Designing a nanobody against a bacterial putative pre-16S rRNA nuclease

The nanobody covers a patch of this nuclease where a partly hydrophobic loop, the strand following it and neighboring helices meet. Every structure and verdict on binding here is a computational prediction, not a measurement.

Target: MRILGLDLGSKTIGVAVSDPLGFTAQGLTTVRRTNKEKDIAEIKKFCDEYDAKVIVIGLPKNMNGTIGPSGEIAMAFGKVIEEELNVEVKFWDERLTTVAAHKAMLEADLSRNKRKKIVDKVASTYILQGYLDMISRK

Starting nanobody: QVQLVESGGGLVQPGGRLRLSCAASGFTFSDFNMQWYRQSPGTERELVAAINYRNGSADYGDSVKGRFTISRDNAKTTVYLEMNSLKPEDTATYYCSAGLFGLQYWGRGTQVTVSS

Co-folded model of the target and the binder:
């Protein structure tokens, strides 16, 4: 079973997919947002291609743990995805990015600029990998 | 500089066994999930085994489950693939891979050929 990860931005949607065994998040693409109907159609194409029945969506929260406008938008989008694509949507608290993940990237001998560039471009892989790591602790 | 070097491939008869090794350097091995992929000409790369960096749990593709065993030795920065009951359809180039947060490092591969 493949799992998709989504990073919902105002202009783009970052898309990641789990490996076939569910261990490692792999970046797929960045979708340019246009309107809700077209955005959902793009996500459906990935769900069909990978036979994905679970989608993990990053959930931005205020520092005090409450849901702000960006989080409300993410939850509303996730509800539409569940209903239209008949998939289960999971939300991943974006504050849960692990220090170990950042430490591992630093120790993989990436330059500071290269590390920042990778992090900025692959936020969906952080979201999905966090979820995969949580479920693999069993 | 990141390096993954596979070894242990070769020619073996059906029903035989092989042990592949992948020596890793240039990154913090204990923080990466490790995988074995394989590819035959004209096909897509297939994930055959993966082992979790956190607790060492492993899983396998359906075609090799029960016959292949992945393991890792963090002290030697090496991942292994024990292959038993080999079949002609296991013939492929086998690639070691290391993955973390969208990063994927690849070895050059080692050939395994199962034939009479």
């Amino acid at each position: 079973m493949r799992i998709l990860g989504l990073d919902l931005g105002s202009k783009t949607i970052g898309v990641a997919v789990s490996d076939p065994l569910g261990f490692t998040a792999q970046g797929l693409t960045t979708v340019r947002r246009t309107n809700k109907e077209k955005d959902i159609a793009e996500i459906k194409k990935f769900c069909d291609e990978y036979d994905a029945k679970v989608i993990v969506i990053g959930l931005p929260k205020n520092m005090n743990g409450t849901i702000g406008p960006s989080g409300e938008i993410a939850m509303a989008f996730g509800k539409v995805i569940e209903e239209e694509l008949n998939v289960e949507v999971k939300f991943w608290d974006e504050r849960l990015t692990t220090v170990a993940a950042h430490k591992a990237m630093l120790e993989a001998d990436l330059s500071r600029n290269k590390r920042k560039k990778i992090v900025d471009k692959v936020a969906s892989t952080y979201i999905l990998q966090g979820y995969l790591d949580m479920i693999s602790r069993k | 500089q990141v390096q993954l070097v596979e070894s242990g491939g070769g020619l073996v008869q059906p029903g035989g066994r092989l042990r592949l090794s992948c020596a890793a350097s240039g990154f913090t091995f204990s923080d990466f999930n490790m995988q074995w992929y394989r590819q035959s000409p004209g096909t897509e790369r297939e994930l055959v085994a993966a082992i979790n960096y956190r607790n060492g749990s492993a899983d396998y593709g359906d075609s090799v489950k029960g016959r292949f065993t992945i393991s890792r030795d963090n002290a030697k920065t090496t991942v292994y693939l024990e292959m038993n009951s080999l079949k002609p359809e296991d013939t492929a180039t086998y690639y070691c891979s290391a993955g973390l947060f969208g990063l994927q490092y690849w070895g050059r591969g080692t050939q395994v050929t199962v034939s009479s």

Residues are numbered sequentially along each chain, not by an antibody scheme. All substitutions are in the nanobody, and each candidate is built on and compared with the incumbent, the best design so far.

1. Problem: In CDR3, F101 packs against target A101, Y126 and Q129, while G102 grazes target A25 and T125. What does F101->R + G102->T do? Solution: The candidate is a poorer predicted binder and is dropped. It has no reliable pose, and the two effects cannot be separated here.

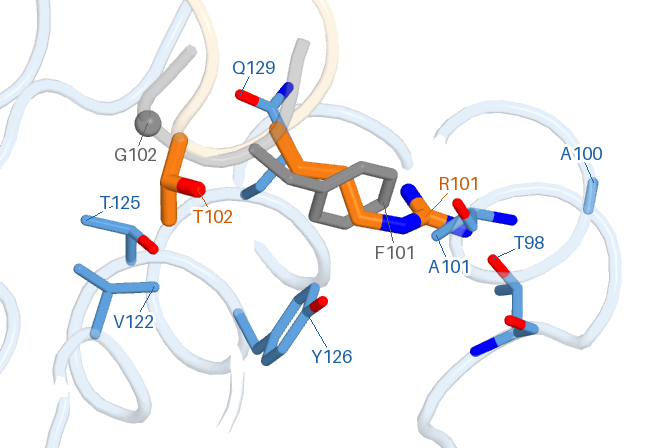
F101->R + G102->T overlaid on the earlier pose near target A101, T125, Y126 and Q129, with old side chains gray, new ones orange and target residues blue. These views use one predicted model apiece and draw its polar contacts as dashes; the text counts only contacts that most of the models share.

2. Problem: CDR3's Y105 only brushes target A108 and L110. How does Y105->N fare? Solution: It ranks worse and is set aside. No confident pose emerges. Such faint contacts hardly explain this, though the aromatic ring may support the loop itself.

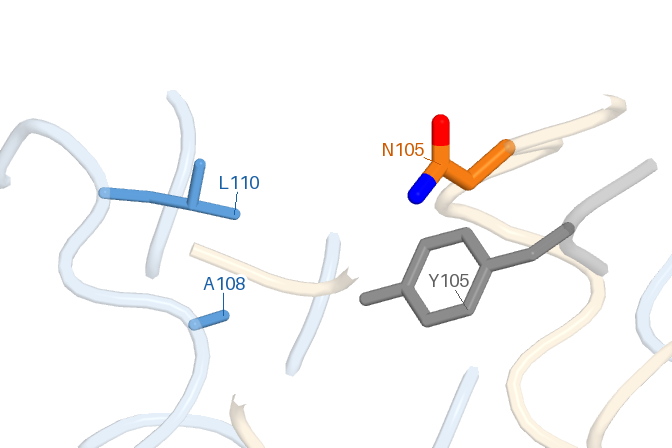
Y105->N beside target A108 and L110.

3. Problem: S57 in CDR2 just reaches target F23. What follows from S57->Y? Solution: The candidate comes out ahead in the prediction and becomes the incumbent. Tyrosine packs against F23, probably covering nonpolar surface that serine is too small to bury.

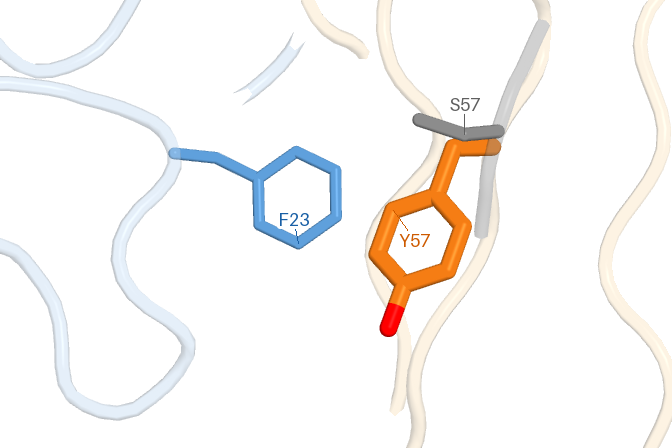
S57->Y beside target F23.

4. Problem: CDR2's D59 lies against target L21 and F23. How does D59->G compare? Solution: It is computed to be favorable and is kept. Glycine makes little contact, but binder R54 gains a salt bridge to target D133, and binder F101 gains packing on target A101. Removing a charge from beside hydrophobic residues may let the nanobody settle better.

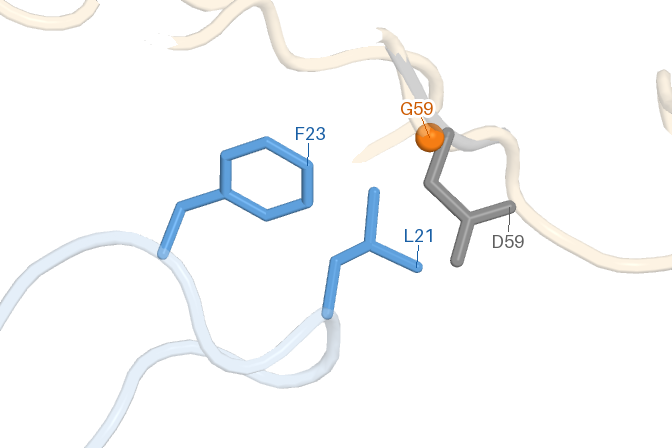
D59->G beside target L21 and F23.

5. Problem: In the incumbent, CDR3's L103 lightly touches target M105 and A108. What comes of L103->I? Solution: The ranking is essentially unchanged, so leucine stays. Isoleucine packs against target M105 and I118 without evident benefit, suggesting that either hydrophobic shape serves.

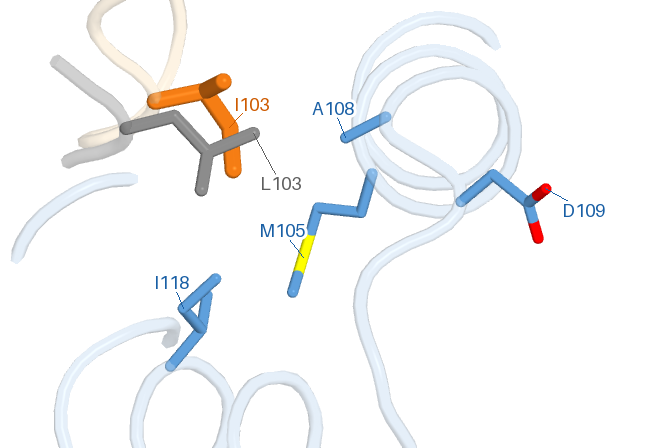
L103->I among target M105, A108, D109 and I118.

6. Problem: CDR2's N55 skims target S136, and L103 skims target M105 and A108. What about N55->F + L103->S? Solution: The pair is strongly disfavored by the calculation and is discarded. No dependable pose is found. Added bulk at 55 or lost hydrophobicity at 103 could be responsible.

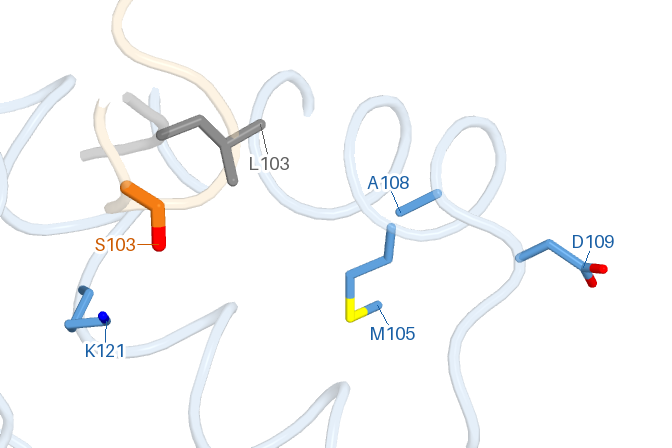
L103->S near target M105, A108, D109 and K121.

7. Problem: Binder Y57 rests on target F23. What happens with Y57->F? Solution: The prediction is about level, and tyrosine remains. Phenylalanine also packs on F23, although binder F101 loses its packing on target A101. The ring seems to matter more than the hydroxyl.

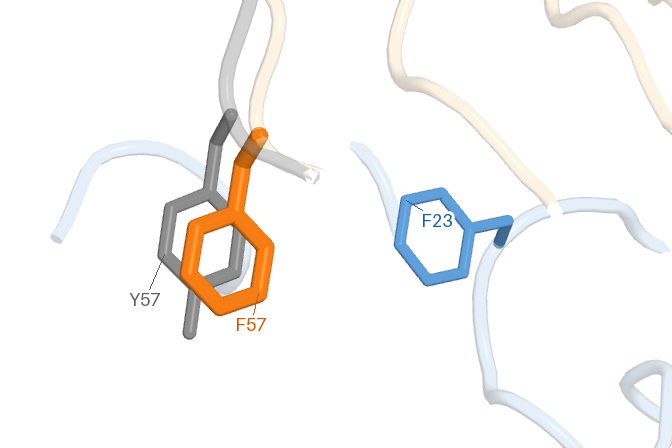
Y57->F beside target F23.

8. Problem: CDR1's N33 hydrogen-bonds to target T24 and the backbone of target F23, while CDR2's R54 pairs with target D133. How does N33->F + R54->I rank? Solution: It ranks far worse and is not kept. The pose is uncertain. Phenylalanine cannot make asparagine's side-chain hydrogen bonds, nor isoleucine a salt bridge, but this candidate alone cannot apportion the loss.

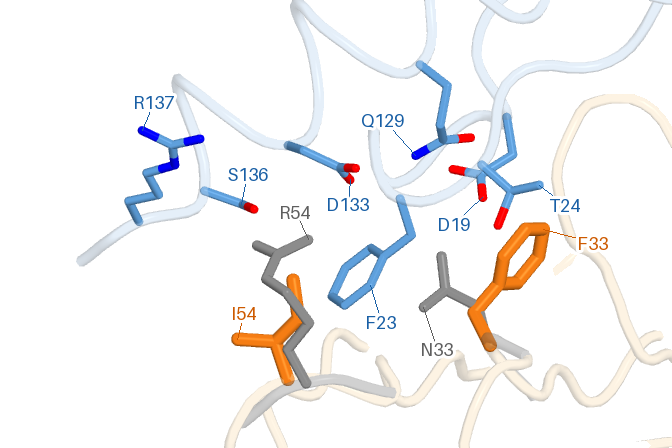
N33->F + R54->I overlaid on the earlier pose near target F23, T24, D133 and R137.

9. Problem: R54 forms that salt bridge, and F101 packs on target A101, Y126 and Q129, with a backbone hydrogen bond to target T125. What does R54->I + F101->R give? Solution: This is a better predicted binder and the new incumbent. I54 packs on target D133 and R137, perhaps relieving repulsion from the latter. R101 packs on Y126 and Q129, with backbone hydrogen bonds to T125 and Q129. Binder N52 gains a hydrogen bond to target S136, and binder Y53 packs on D133. Neither substitution earns sole credit, but their acceptance casts suspicion on their earlier partners, N33->F and G102->T.

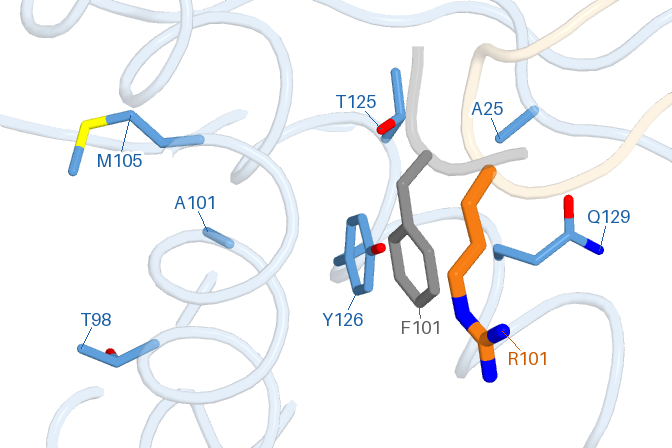
F101->R near target A101, T125, Y126 and Q129.

10. Problem: In CDR3, G99 grazes target T24 and L100 packs on target Q129. What is the effect of G99->L + L100->E? Solution: The candidate comes out far behind in the prediction and is dropped. It lacks a trustworthy pose. Crowding at 99 and a partly buried charge at 100 are both plausible causes.

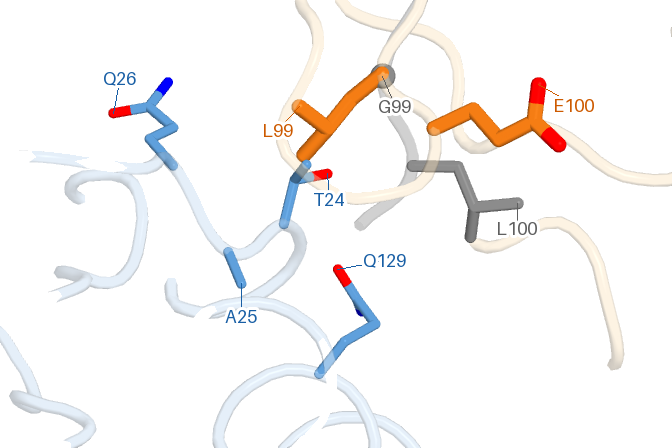
G99->L + L100->E overlaid on the earlier pose near target T24, A25, Q26 and Q129.

11. Problem: Binder G102 now shares a backbone-to-backbone hydrogen bond with target A25. How does G102->N perform? Solution: It is computed to be highly unfavorable, so glycine stays. No confident pose results. Such a close backbone approach may leave no room for a side chain, or require a conformation that suits glycine.

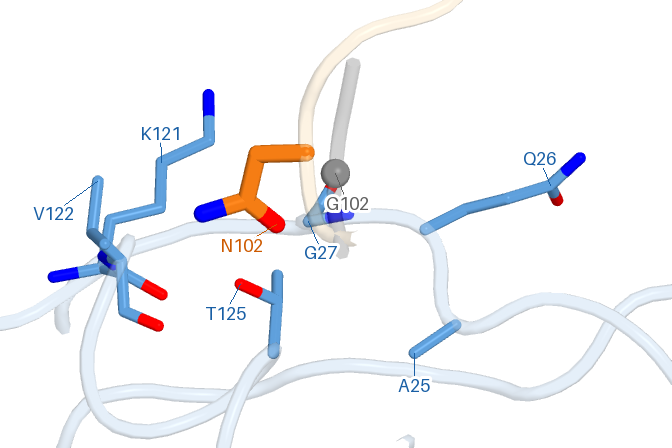
G102->N overlaid on the earlier pose near target A25, G27, V122 and T125.

12. Problem: CDR2's A58 has marginal contact with target F23, as G99 does with target T24. Where does A58->L + G99->A land? Solution: It ranks much worse and is set aside. The model cannot place it reliably. Both candidates replacing G99 lose heavily, hinting that glycine matters there, though each carries another substitution.

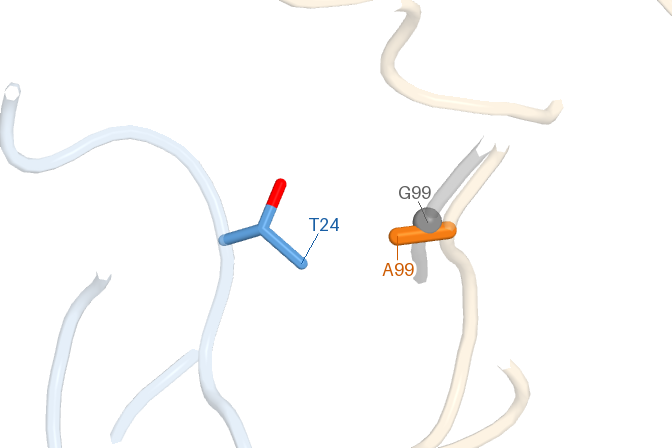
G99->A overlaid on the earlier pose beside target T24.

13. Problem: With G102 bonded to the backbone of target A25, what does G102->S do? Solution: The candidate is a much poorer predicted binder and is discarded. Its pose is again uncertain. Even a small side chain appears unwelcome, consistent with the asparagine and threonine results.

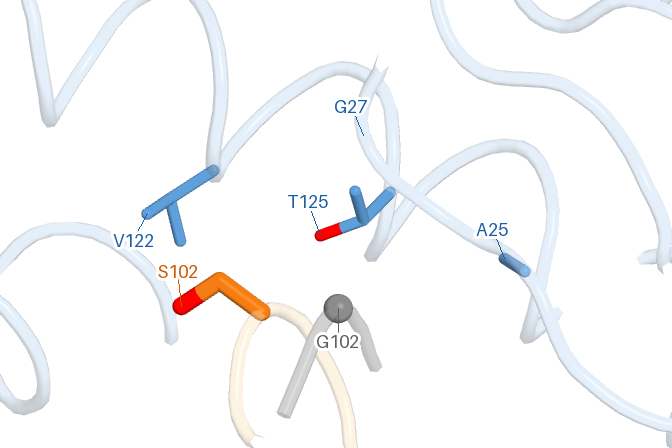
G102->S overlaid on the earlier pose near target A25, G27, V122 and T125.

14. Problem: CDR2's A50 sits against target F23, and L100 against target Q129. What results from A50->K + L100->N? Solution: The calculation strongly disfavors the pair, and the incumbent stands. No reliable pose appears. A long, charged lysine may fit badly against F23, or position 100 may need to stay nonpolar.

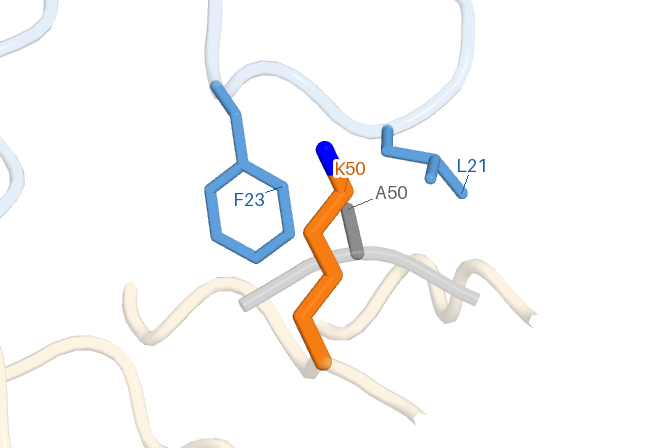
A50->K near target L21 and F23.

15. Problem: CDR2's I51 brushes target F23, while L100 packs on target Q129. How does I51->T + L100->I compare? Solution: The candidate ranks better and becomes the incumbent. T51 still only brushes F23, and I100 has no consistent target contact. Binder Q35 gains a hydrogen bond to target D19, and binder I54 adds packing on target S136. Meanwhile, binder Y53, Y57 and R101 lose packing on target D133, F23 and Q129, respectively. These mixed changes do not clearly explain the gain or assign it to either substitution.

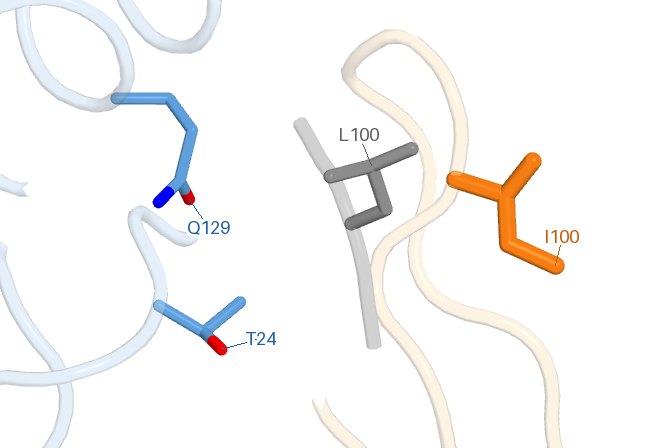
L100->I near target T24 and Q129.

16. Problem: Binder A50 packs against target F23. What is the verdict on A50->I? Solution: It falls far behind in the prediction, and alanine stays. No dependable pose is found. With both hydrophobic isoleucine and the lysine candidate losing, limited space is the likeliest explanation.

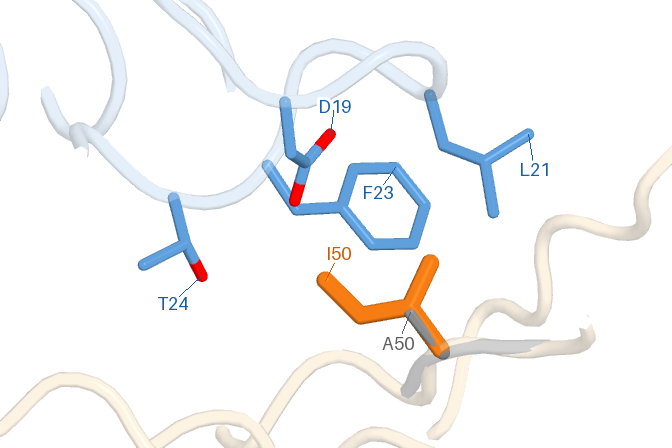
A50->I overlaid on the earlier pose near target D19, L21, F23 and T24.

The best design is candidate 15, which carries I51->T + R54->I + S57->Y + D59->G + L100->I + F101->R. It is a far better predicted binder than the starting nanobody, with a confidently modelled interface.

Final nanobody: QVQLVESGGGLVQPGGRLRLSCAASGFTFSDFNMQWYRQSPGTERELVAATNYINGYAGYGDSVKGRFTISRDNAKTTVYLEMNSLKPEDTATYYCSAGIRGLQYWGRGTQVTVSS

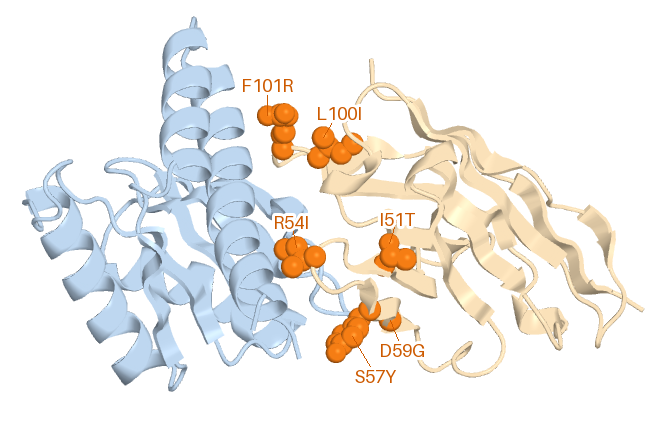
The final complex, with the target pale blue, the nanobody pale orange and side chains that differ from the start as orange spheres.

What does this target want from a binder? Along its D19 to Q26 stretch, the predictions favor snug packing combined with hydrogen bonds. Binder L47 covers target D19, P20 and L21, while binder A50 and N52 pack on target F23. Polar groups on binder N33, Q35 and Y37 bond to target F23 and T24, D19, and Q26, respectively. An aromatic residue at binder position 57 is favored, although its packing does not persist in the final model, and glycine is preferred to aspartate at 59.

On the helical side, binder I54 lies against target D133, S136 and R137, and binder N52 bonds to S136. Binder G102 makes a backbone hydrogen bond to target T125, and the hydrophobic L103 packs on target V122. Arginine at binder 101, threonine at 51 and isoleucine at 54 and 100 are supported only in pairs.

The predictions argue most clearly against adding a side chain at binder 102 or enlarging A50, and they also disfavor asparagine at 105. More tentatively, since these changes never appear alone, they discourage replacing N33 or G99 and making position 100 or 103 polar.